# Reading a minibinder interface on holo-[acyl-carrier-protein] synthase

The target, holo-[acyl-carrier-protein] synthase from Hyphomicrobiales: MTVLGHGIDLVDVEEIAALLKLSDDFLNRCFSNAERERLLEIVANAERIAARFAVKEAVLKALGRGFGNGFSFQDVEVFNHQSGAPFVVLHGRVRELSDSLGVSNWLVSLSHDGGKAIASVIAT

The starting minibinder, 68 residues long: MTEKEYRQFFSLARYYYDKAEAALAEDVQQVIREFSEDVKEKFDLRKVAHFNSHVIIILIAILERKNQ

This is the structural model for those sequences.
């Protein structure tokens, strides 16, 4: 197994909660339709939303990029296996970059405690 | 950030969100610039950098909605 990239991101849950209170714009811009449907099904709270957002940030960090200029938050979709384990599905320019670097798998870990959400991702 | 600093920043963010929503499409970019200037003037940017960048995401979403 060769590590091609590693990303970590820490997100303040209260900041995400504040954005969610302002309007639907954060969810609509940062989460795909499929993601939003899932968040509704599980009645996701700010902690879970913040953790998924942290995964998106961590993926871009692992690729040496930031969002913007064609790199959309929606192009990093975050889902859970039936076991509860998180995984990502990449689209658009994010997927193209990941493929071009030879990434075949993304290992995803996330946690939330004490008002923080953290994500760690490894590209292999 | 302290709880007081957090509330002050959120109040500023809400004010500029409402201002951007009320603005004509051609004026939203200027509202975003004014927000950025107020943040620089009123807050330690090192403490609010993450929150500030996330608010900018929402303000840009308004600009995009109003343009198409």
């Amino acid at each position: 197994m060769t590590v091609l990239g590693h990303g970590i991101d820490l997100v303040d849950v209260e900041e995400i909660a504040a954005l969610l209170k302002l309007s639907d714009d954060f969810l609509n811009r940062c989460f795909s339709n499929a993601e939003r449907e899932r968040l509704l099904e599980i009645v996701a709270n700010a902690e879970r939303i913040a953790a998924r957002f942290a995964v998106k940030e961590a993926v871009l960090k692992a690729l040496g990029r930031g969002f913007g200029n064609g790199f959309s938050f929606q192009d990093v979709e975050v889902f859970n296996h039936q076991s509860g384990a998180p995984f990502v599905v990449l689209h658009g320019r994010v997927r193209e970059l990941s493929d071009s670097l030879g990434v075949s798998n993304w290992l995803v870990s996330l946690s939330h405690d004490g008002g923080k959400a953290i994500a760690s991702v490894i590209a292999t | 950030m302290t709880e007081k600093e957090y509330r002050q920043f959120f109040s500023l963010a809400r004010y500029y969100y409402d201002k951007a929503e009320a603005a004509l499409a051609e004026d939203v970019q200027q509202v975003i610039r004014e927000f950025s200037e107020d943040v620089k003037e009123k807050f330690d940017l090192r403490k609010v950098a993450h929150f500030n960048s996330h608010v900018i995401i929402i303000l840009i979403a308004i600009l995009e909605r109003k343009n198409q």

The target site is mostly helical. Its helices carry nonpolar Ala18, Leu19, Leu22, Phe26, Cys30, Phe53 and Phe73, acidic Glu14, Glu15, Asp25 and Glu57, and basic Lys21, Arg29 and Lys61. A strand adds Asp9 through Asp12, and a loop adds Ser23.

Every structure here is a computed prediction, and every outcome is calculated from its interface rather than measured.

## 1. Tyr17Leu

Problem: What happens when Tyr17Leu replaces an aromatic ring in the binder's first helix?

Solution: Predicted affinity falls. Neither this variant nor the start can be placed reliably on the target, so contacts cannot explain the difference. The start remains the running best.

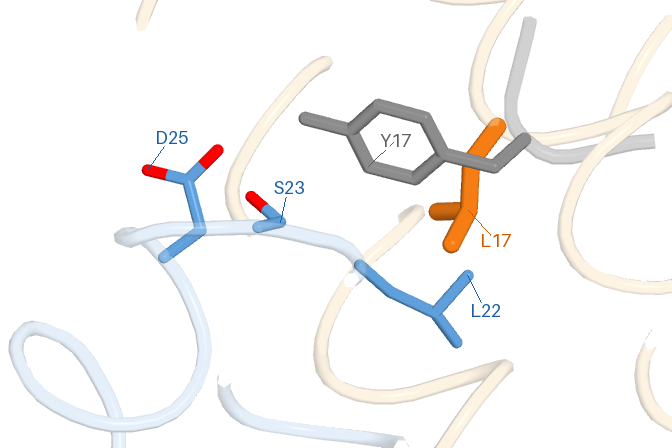
Tyr17Leu with target Leu22, Ser23 and Asp25, showing the old side chain in gray, the new in orange and target residues in blue. Only one of the repeated predictions is pictured each time, with dashes for its possible hydrogen bonds; the description keeps to bonds found in a majority of the models.

## 2. Glu3Gln and Ile57Met

Problem: How does the binder fare with Glu3Gln in helix 1 and Ile57Met in helix 3?

Solution: Predicted affinity rises, and this variant becomes the running best. The binder now takes a definite position, with its Met57 against target Phe26, Arg29, Cys30 and Phe73, while its Gln3 makes no lasting contact. Flexible methionine plausibly suits this largely nonpolar patch, but the pairing leaves the credit undecided.

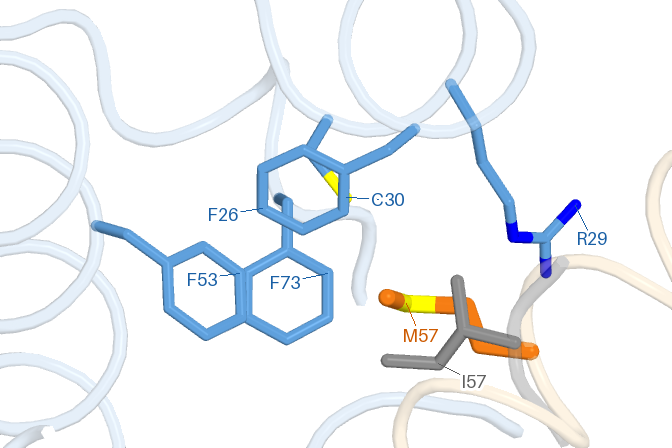
Ile57Met with target Phe26, Arg29, Cys30 and Phe73.

## 3. Phe10Leu, Ile58Gln and Ile60Val

Problem: What follows from Phe10Leu in helix 1, together with Ile58Gln and Ile60Val in helix 3?

Solution: Predicted affinity falls sharply, and the variant, which has no reliable placement, is dropped. In the running best, binder Phe10 rests on target Ala18 and Leu22, binder Ile58 on target Leu19, Leu22 and Phe26, and binder Ile60 grazes target Arg29. Lost nonpolar coverage is a likely cause, though no single change is isolated.

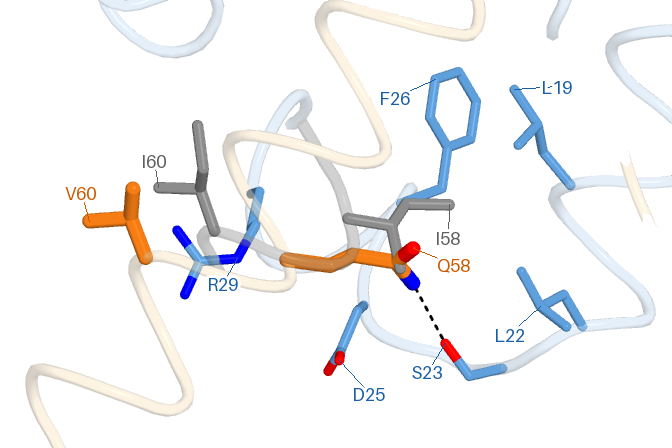
Ile58Gln and Ile60Val with target Leu19, Leu22, Phe26 and Arg29.

## 4. Tyr6Lys

Problem: Tyr6Lys puts a positive charge on helix 1. Which way does the prediction move?

Solution: By the model, the variant is far less likely to bind, so the running best stands. Binder Tyr6 lies against target Glu14 and Glu15 and hydrogen-bonds to the former's backbone. With lysine, no dependable complex emerges, suggesting that this version of the binder relies on those contacts.

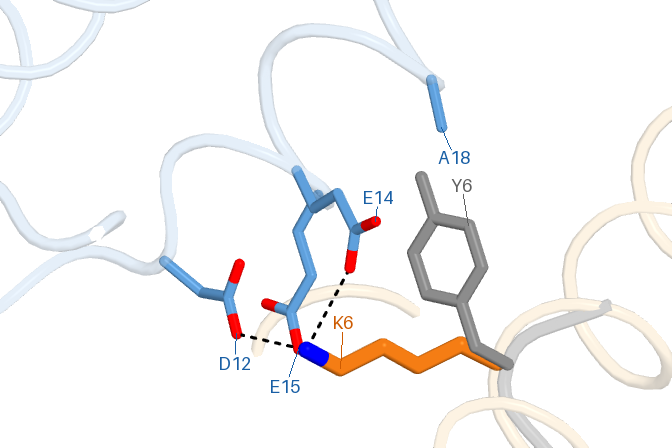
Tyr6Lys with target Asp12, Glu14, Glu15 and Ala18.

## 5. Phe10Tyr

Problem: What does Phe10Tyr do by adding a hydroxyl to a ring in helix 1?

Solution: Predicted affinity is about the same, and binder Phe10 stays. Tyrosine retains the packing against target Ala18 and Leu22 and also reaches target Lys21. The shared ring seems to do the work.

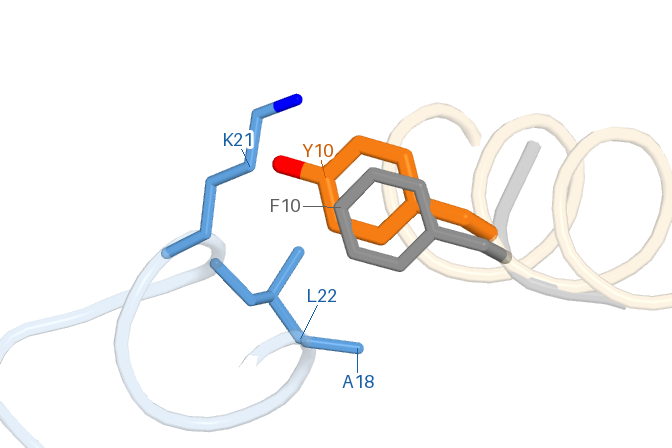
Phe10Tyr with target Ala18, Lys21 and Leu22.

## 6. Ala13Glu and Glu64Gln

Problem: Ala13Glu adds an acid to helix 1, and Glu64Gln removes one from helix 3. What is the net effect?

Solution: Predicted affinity decreases greatly, and neither change is kept. Beforehand, binder Ala13 skims target Leu22 and binder Glu64 forms a salt bridge with target Arg29; afterward, the binder's position is uncertain. A charge crowded against leucine, the lost bridge, or both could be responsible.

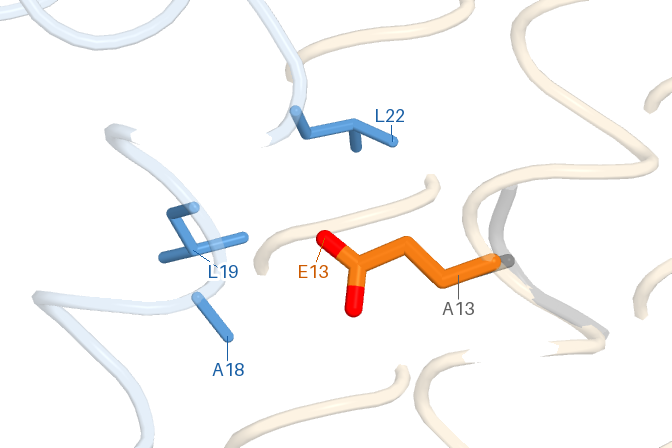
Ala13Glu, laid onto the earlier design's pose, with target Ala18, Leu19 and Leu22.

## 7. Tyr6Lys, Tyr17Val and His50Arg

Problem: What if Tyr6Lys comes with Tyr17Val in helix 1 and His50Arg in helix 3?

Solution: Predicted affinity increases, and all three changes enter the running best. Binder Arg50 forms salt bridges with target Asp9 and Glu57, whereas histidine only brushes target Glu15. Binder Lys6 trades the tyrosine's contacts for a bridge to target Asp12, though it sits near the like-charged target Lys116. Binder Val17 keeps target Leu22 but gives up target Ser23 and Asp25.

Because Tyr6Lys alone lowers predicted affinity, its companions evidently matter. The arginine's bridges may anchor the binder, but this variant cannot prove it.

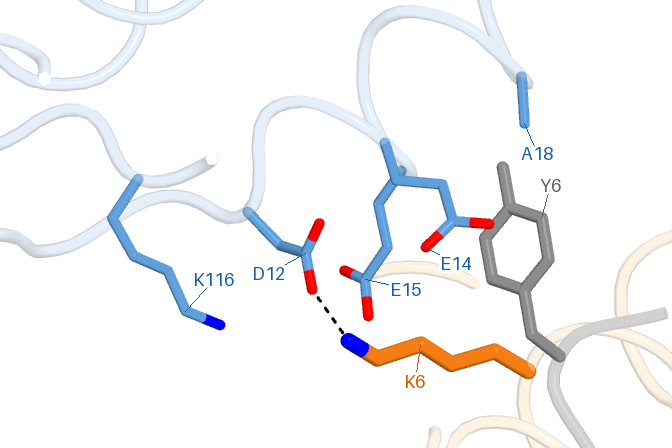
Tyr6Lys with target Asp12, Glu14, Glu15 and Lys116.

## 8. Lys6Arg and Arg7Glu

Problem: How do the neighboring changes Lys6Arg and Arg7Glu in helix 1 play out?

Solution: Predicted affinity holds roughly level, and the running best is unchanged. Binder Arg6 keeps the bridge to target Asp12 and adds one to target Glu14, while binder position 7 has no consistent partner either way. Either positive side chain appears to serve at position 6.

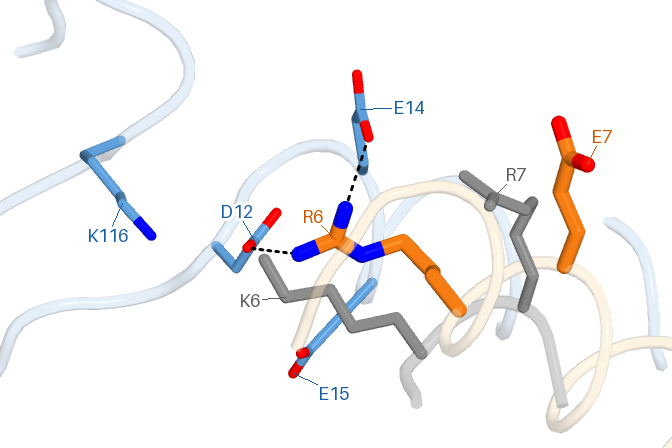
Lys6Arg and Arg7Glu with target Asp12, Glu14, Glu15 and Lys116.

## 9. His54Leu

Problem: His54Leu exchanges a polar ring for a branched hydrocarbon in helix 3. What results?

Solution: Predicted affinity rises steeply, giving a new running best. Both side chains touch target Leu19, Phe26, Phe53 and Phe73, so the partners alone do not explain the gain. Chemistry probably does: burying histidine among these nonpolar residues costs its nitrogens their hydrogen bonds to water, a price leucine avoids.

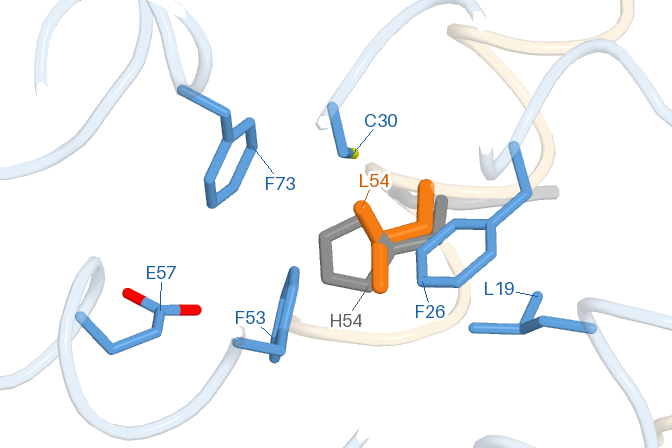
His54Leu with target Leu19, Phe26, Phe53 and Phe73.

## 10. Leu54Glu and Arg65Glu

Problem: What comes of placing two acids on helix 3, through Leu54Glu and Arg65Glu?

Solution: The model finds this variant far less likely to bind, and it is set aside. Binder Glu54 gains a salt bridge with target Arg29 but loses target Phe53 and Phe73. Binder position 65 loses its bridge to target Asp25. Charge in a nonpolar pocket is probably costly, although either change may contribute.

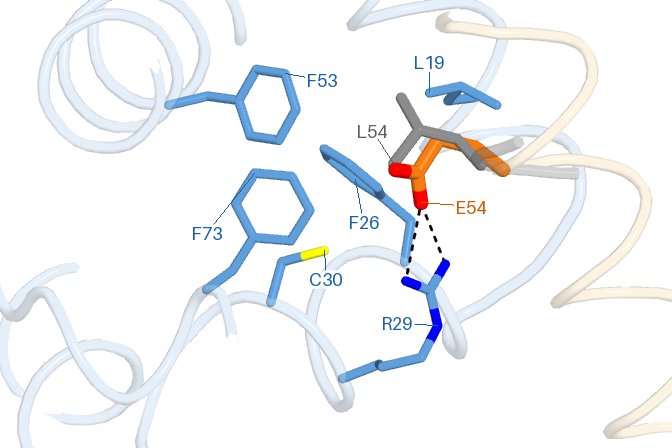
Leu54Glu with target Leu19, Phe26, Arg29, Phe53 and Phe73.

## 11. Lys6Tyr and Met57Ser

Problem: Lys6Tyr restores a ring to helix 1, while Met57Ser shortens a side chain in helix 3. How does the pair compare?

Solution: There is a large decrease in predicted affinity, so the running best stands. Binder Tyr6 regains its backbone hydrogen bond to target Glu14, at the expense of lysine's bridges to target Asp12 and Glu14. Binder Ser57 scarcely reaches target Arg29, whereas methionine covers it along with target Phe26 and Cys30. Either loss could matter.

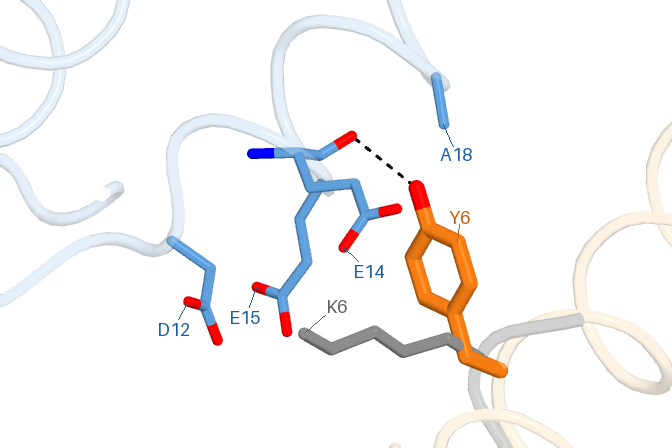
Lys6Tyr with target Asp12, Glu14, Glu15 and Ala18.

## 12. Met57Arg

Problem: Met57Arg keeps a long side chain in helix 3 and gives it a charge. What is the effect?

Solution: Predicted affinity falls a long way, and binder Met57 is retained. Arginine lies against target Phe73 and abandons target Phe26, Arg29 and Cys30. This single change suggests that methionine's packing matters, and that a positive charge is poorly suited beside target Arg29.

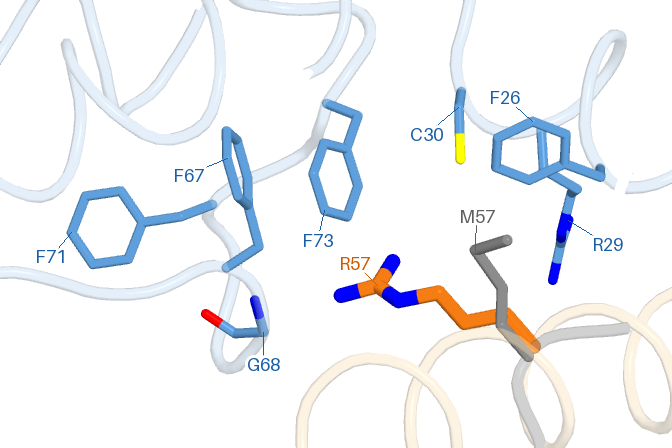
Met57Arg with target Phe26, Arg29, Cys30 and Phe73.

## 13. Arg14Glu

Problem: How does the binder respond to Arg14Glu, a charge reversal in helix 1?

Solution: By the model it is about as likely to bind, and binder Arg14 stays. Glutamate loses a hydrogen bond to the backbone of target Lys21 but still leans on target Leu22. Neither that bond nor the sign of the charge appears decisive.

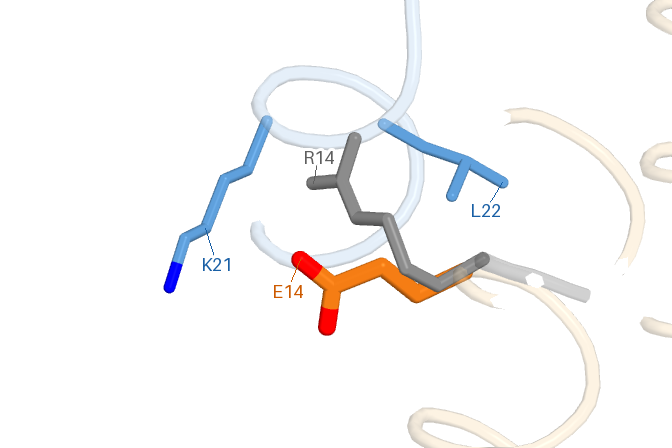
Arg14Glu with target Lys21 and Leu22.

## 14. Arg50Asn and Ile60Glu

Problem: Where do Arg50Asn and Ile60Glu, both in helix 3, take the design?

Solution: Predicted affinity decreases, and neither is carried forward. Binder Arg50 bridges target Asp9 and Glu57, whereas the shorter, neutral asparagine only just meets the latter. Binder position 60 goes from no regular contact to a glancing one with target Arg29. The lost bridges are a plausible cause, though the changes are not separated.

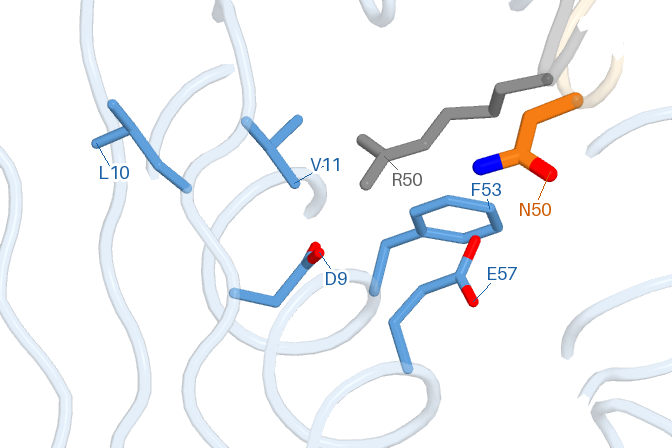
Arg50Asn with target Asp9, Leu10, Phe53 and Glu57.

## 15. Phe51Val

Problem: What happens when Phe51Val trims a side chain in helix 3?

Solution: The variant is more likely to bind, by the model, and becomes the running best. Binder Val51 keeps target Glu15 and lets go of target Leu19, while binder Arg50 gains a hydrogen bond to the backbone of target Leu10. The smaller residue may let its neighbor settle against the strand.

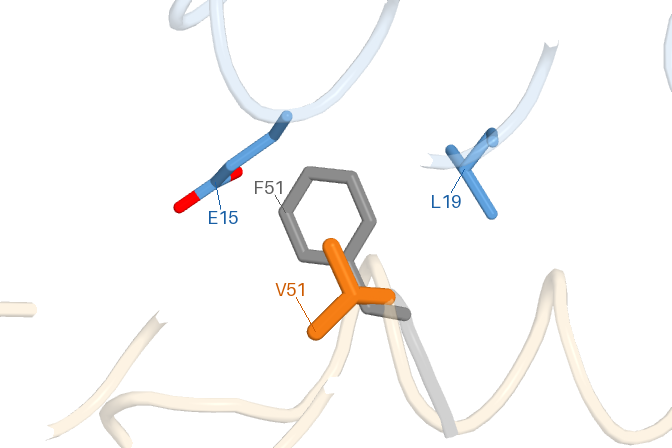
Phe51Val with target Glu15 and Leu19.

## 16. Arg50Tyr, Ala61Trp and Ile62Arg

Problem: How does helix 3 fare with Arg50Tyr, Ala61Trp and Ile62Arg together?

Solution: Predicted affinity decreases sharply, leaving the running best in place. Binder Tyr50 offers a hydrogen bond to target Glu57 instead of arginine's salt bridges and backbone bond. Binder Trp61 touches target Asp25 and Arg29, as alanine does. Binder Arg62 bridges target Asp25 and hydrogen-bonds to target Ser23, where isoleucine hardly makes contact. Those additions may be outweighed by the losses at position 50 or the bulk at 61.

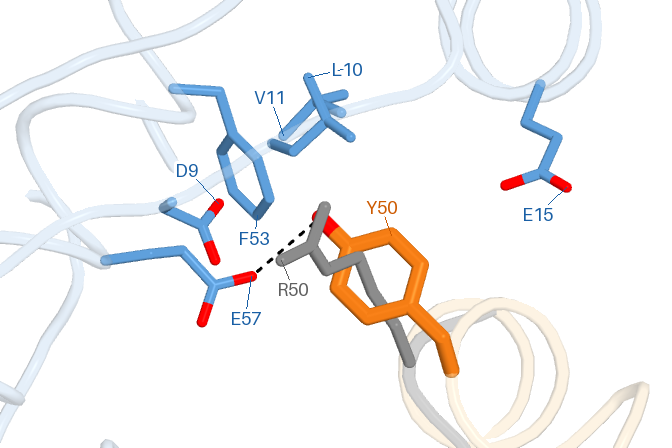
Arg50Tyr with target Asp9, Leu10, Glu15 and Glu57.

## 17. Gln3Asn, Arg50Leu and Ile58Arg

Problem: What results from Gln3Asn in helix 1, with Arg50Leu and Ile58Arg in helix 3?

Solution: Binding becomes far less likely in the model, which finds no convincing placement, and the variant is dropped. In the running best, binder Gln3 hydrogen-bonds to target Glu14, binder Arg50 pairs with target Asp9 and Glu57, and binder Ile58 rests on target Ser23, Asp25 and Phe26. Leucine cannot form salt bridges and arginine may disrupt the packing, but their shares are unknown.

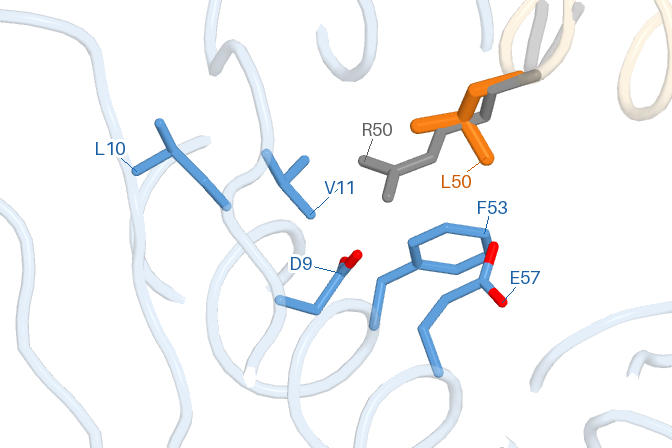
Arg50Leu, laid onto the earlier design's pose, with target Asp9, Leu10 and Glu57.

## 18. Asp38Glu

Problem: What does Asp38Glu do by lengthening an acid in helix 2?

Solution: Predicted affinity is essentially unchanged, and binder Asp38 stays. Neither side chain keeps contact with the target and the charge is conserved, which probably explains the indifference.

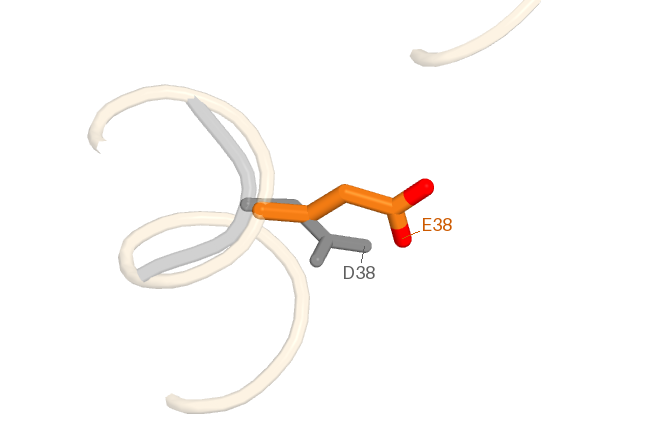
Asp38Glu, with no target residue close enough to be drawn.

## What the target asks of a binder

The best design overall is variant 15: MTQKEKRQFFSLARYYVDKAEAALAEDVQQVIREFSEDVKEKFDLRKVARVNSLVIMILIAILERKNQ

It carries Glu3Gln, Tyr6Lys, Tyr17Val, His50Arg, Phe51Val, His54Leu and Ile57Met. Its predicted affinity is far above the start's, and its interface is modelled with confidence.

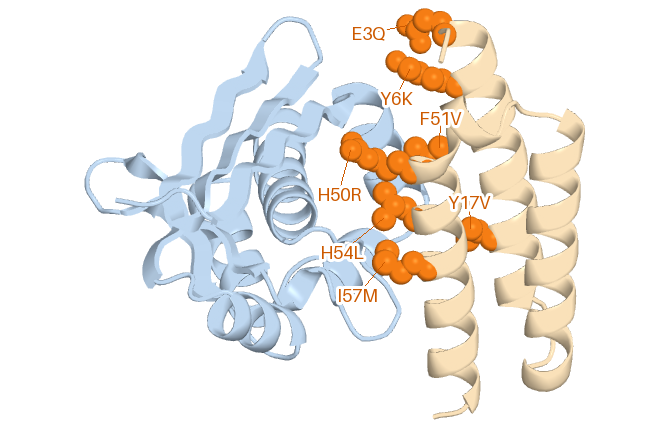
The final complex, with the target pale blue, the binder pale orange and the side chains that differ from the start as orange spheres.

The predictions favor a nonpolar center on binder helix 3: Leu54 among the target's Leu19 and phenylalanines, and Met57 against target Phe26, Arg29 and Cys30. Nearby, valine is preferred to phenylalanine at binder position 51. On helix 1, either phenylalanine or tyrosine serves at position 10. Keeping binder Ala13 small and Ile58 nonpolar also looks prudent, though that evidence comes from combined changes.

Around this center, the predictions favor complementary charges, again judged from combinations: binder Arg50 for target Asp9 and Glu57, binder Glu64 for target Arg29, and binder Arg65 for target Asp25. Lysine or arginine at binder position 6 suits target Asp12, but only in the variants that also carry Val17 and Arg50. Above all, the predictions advise against charge at binder position 57, polar residues at 54, and combinations that give up the salt bridges at 50.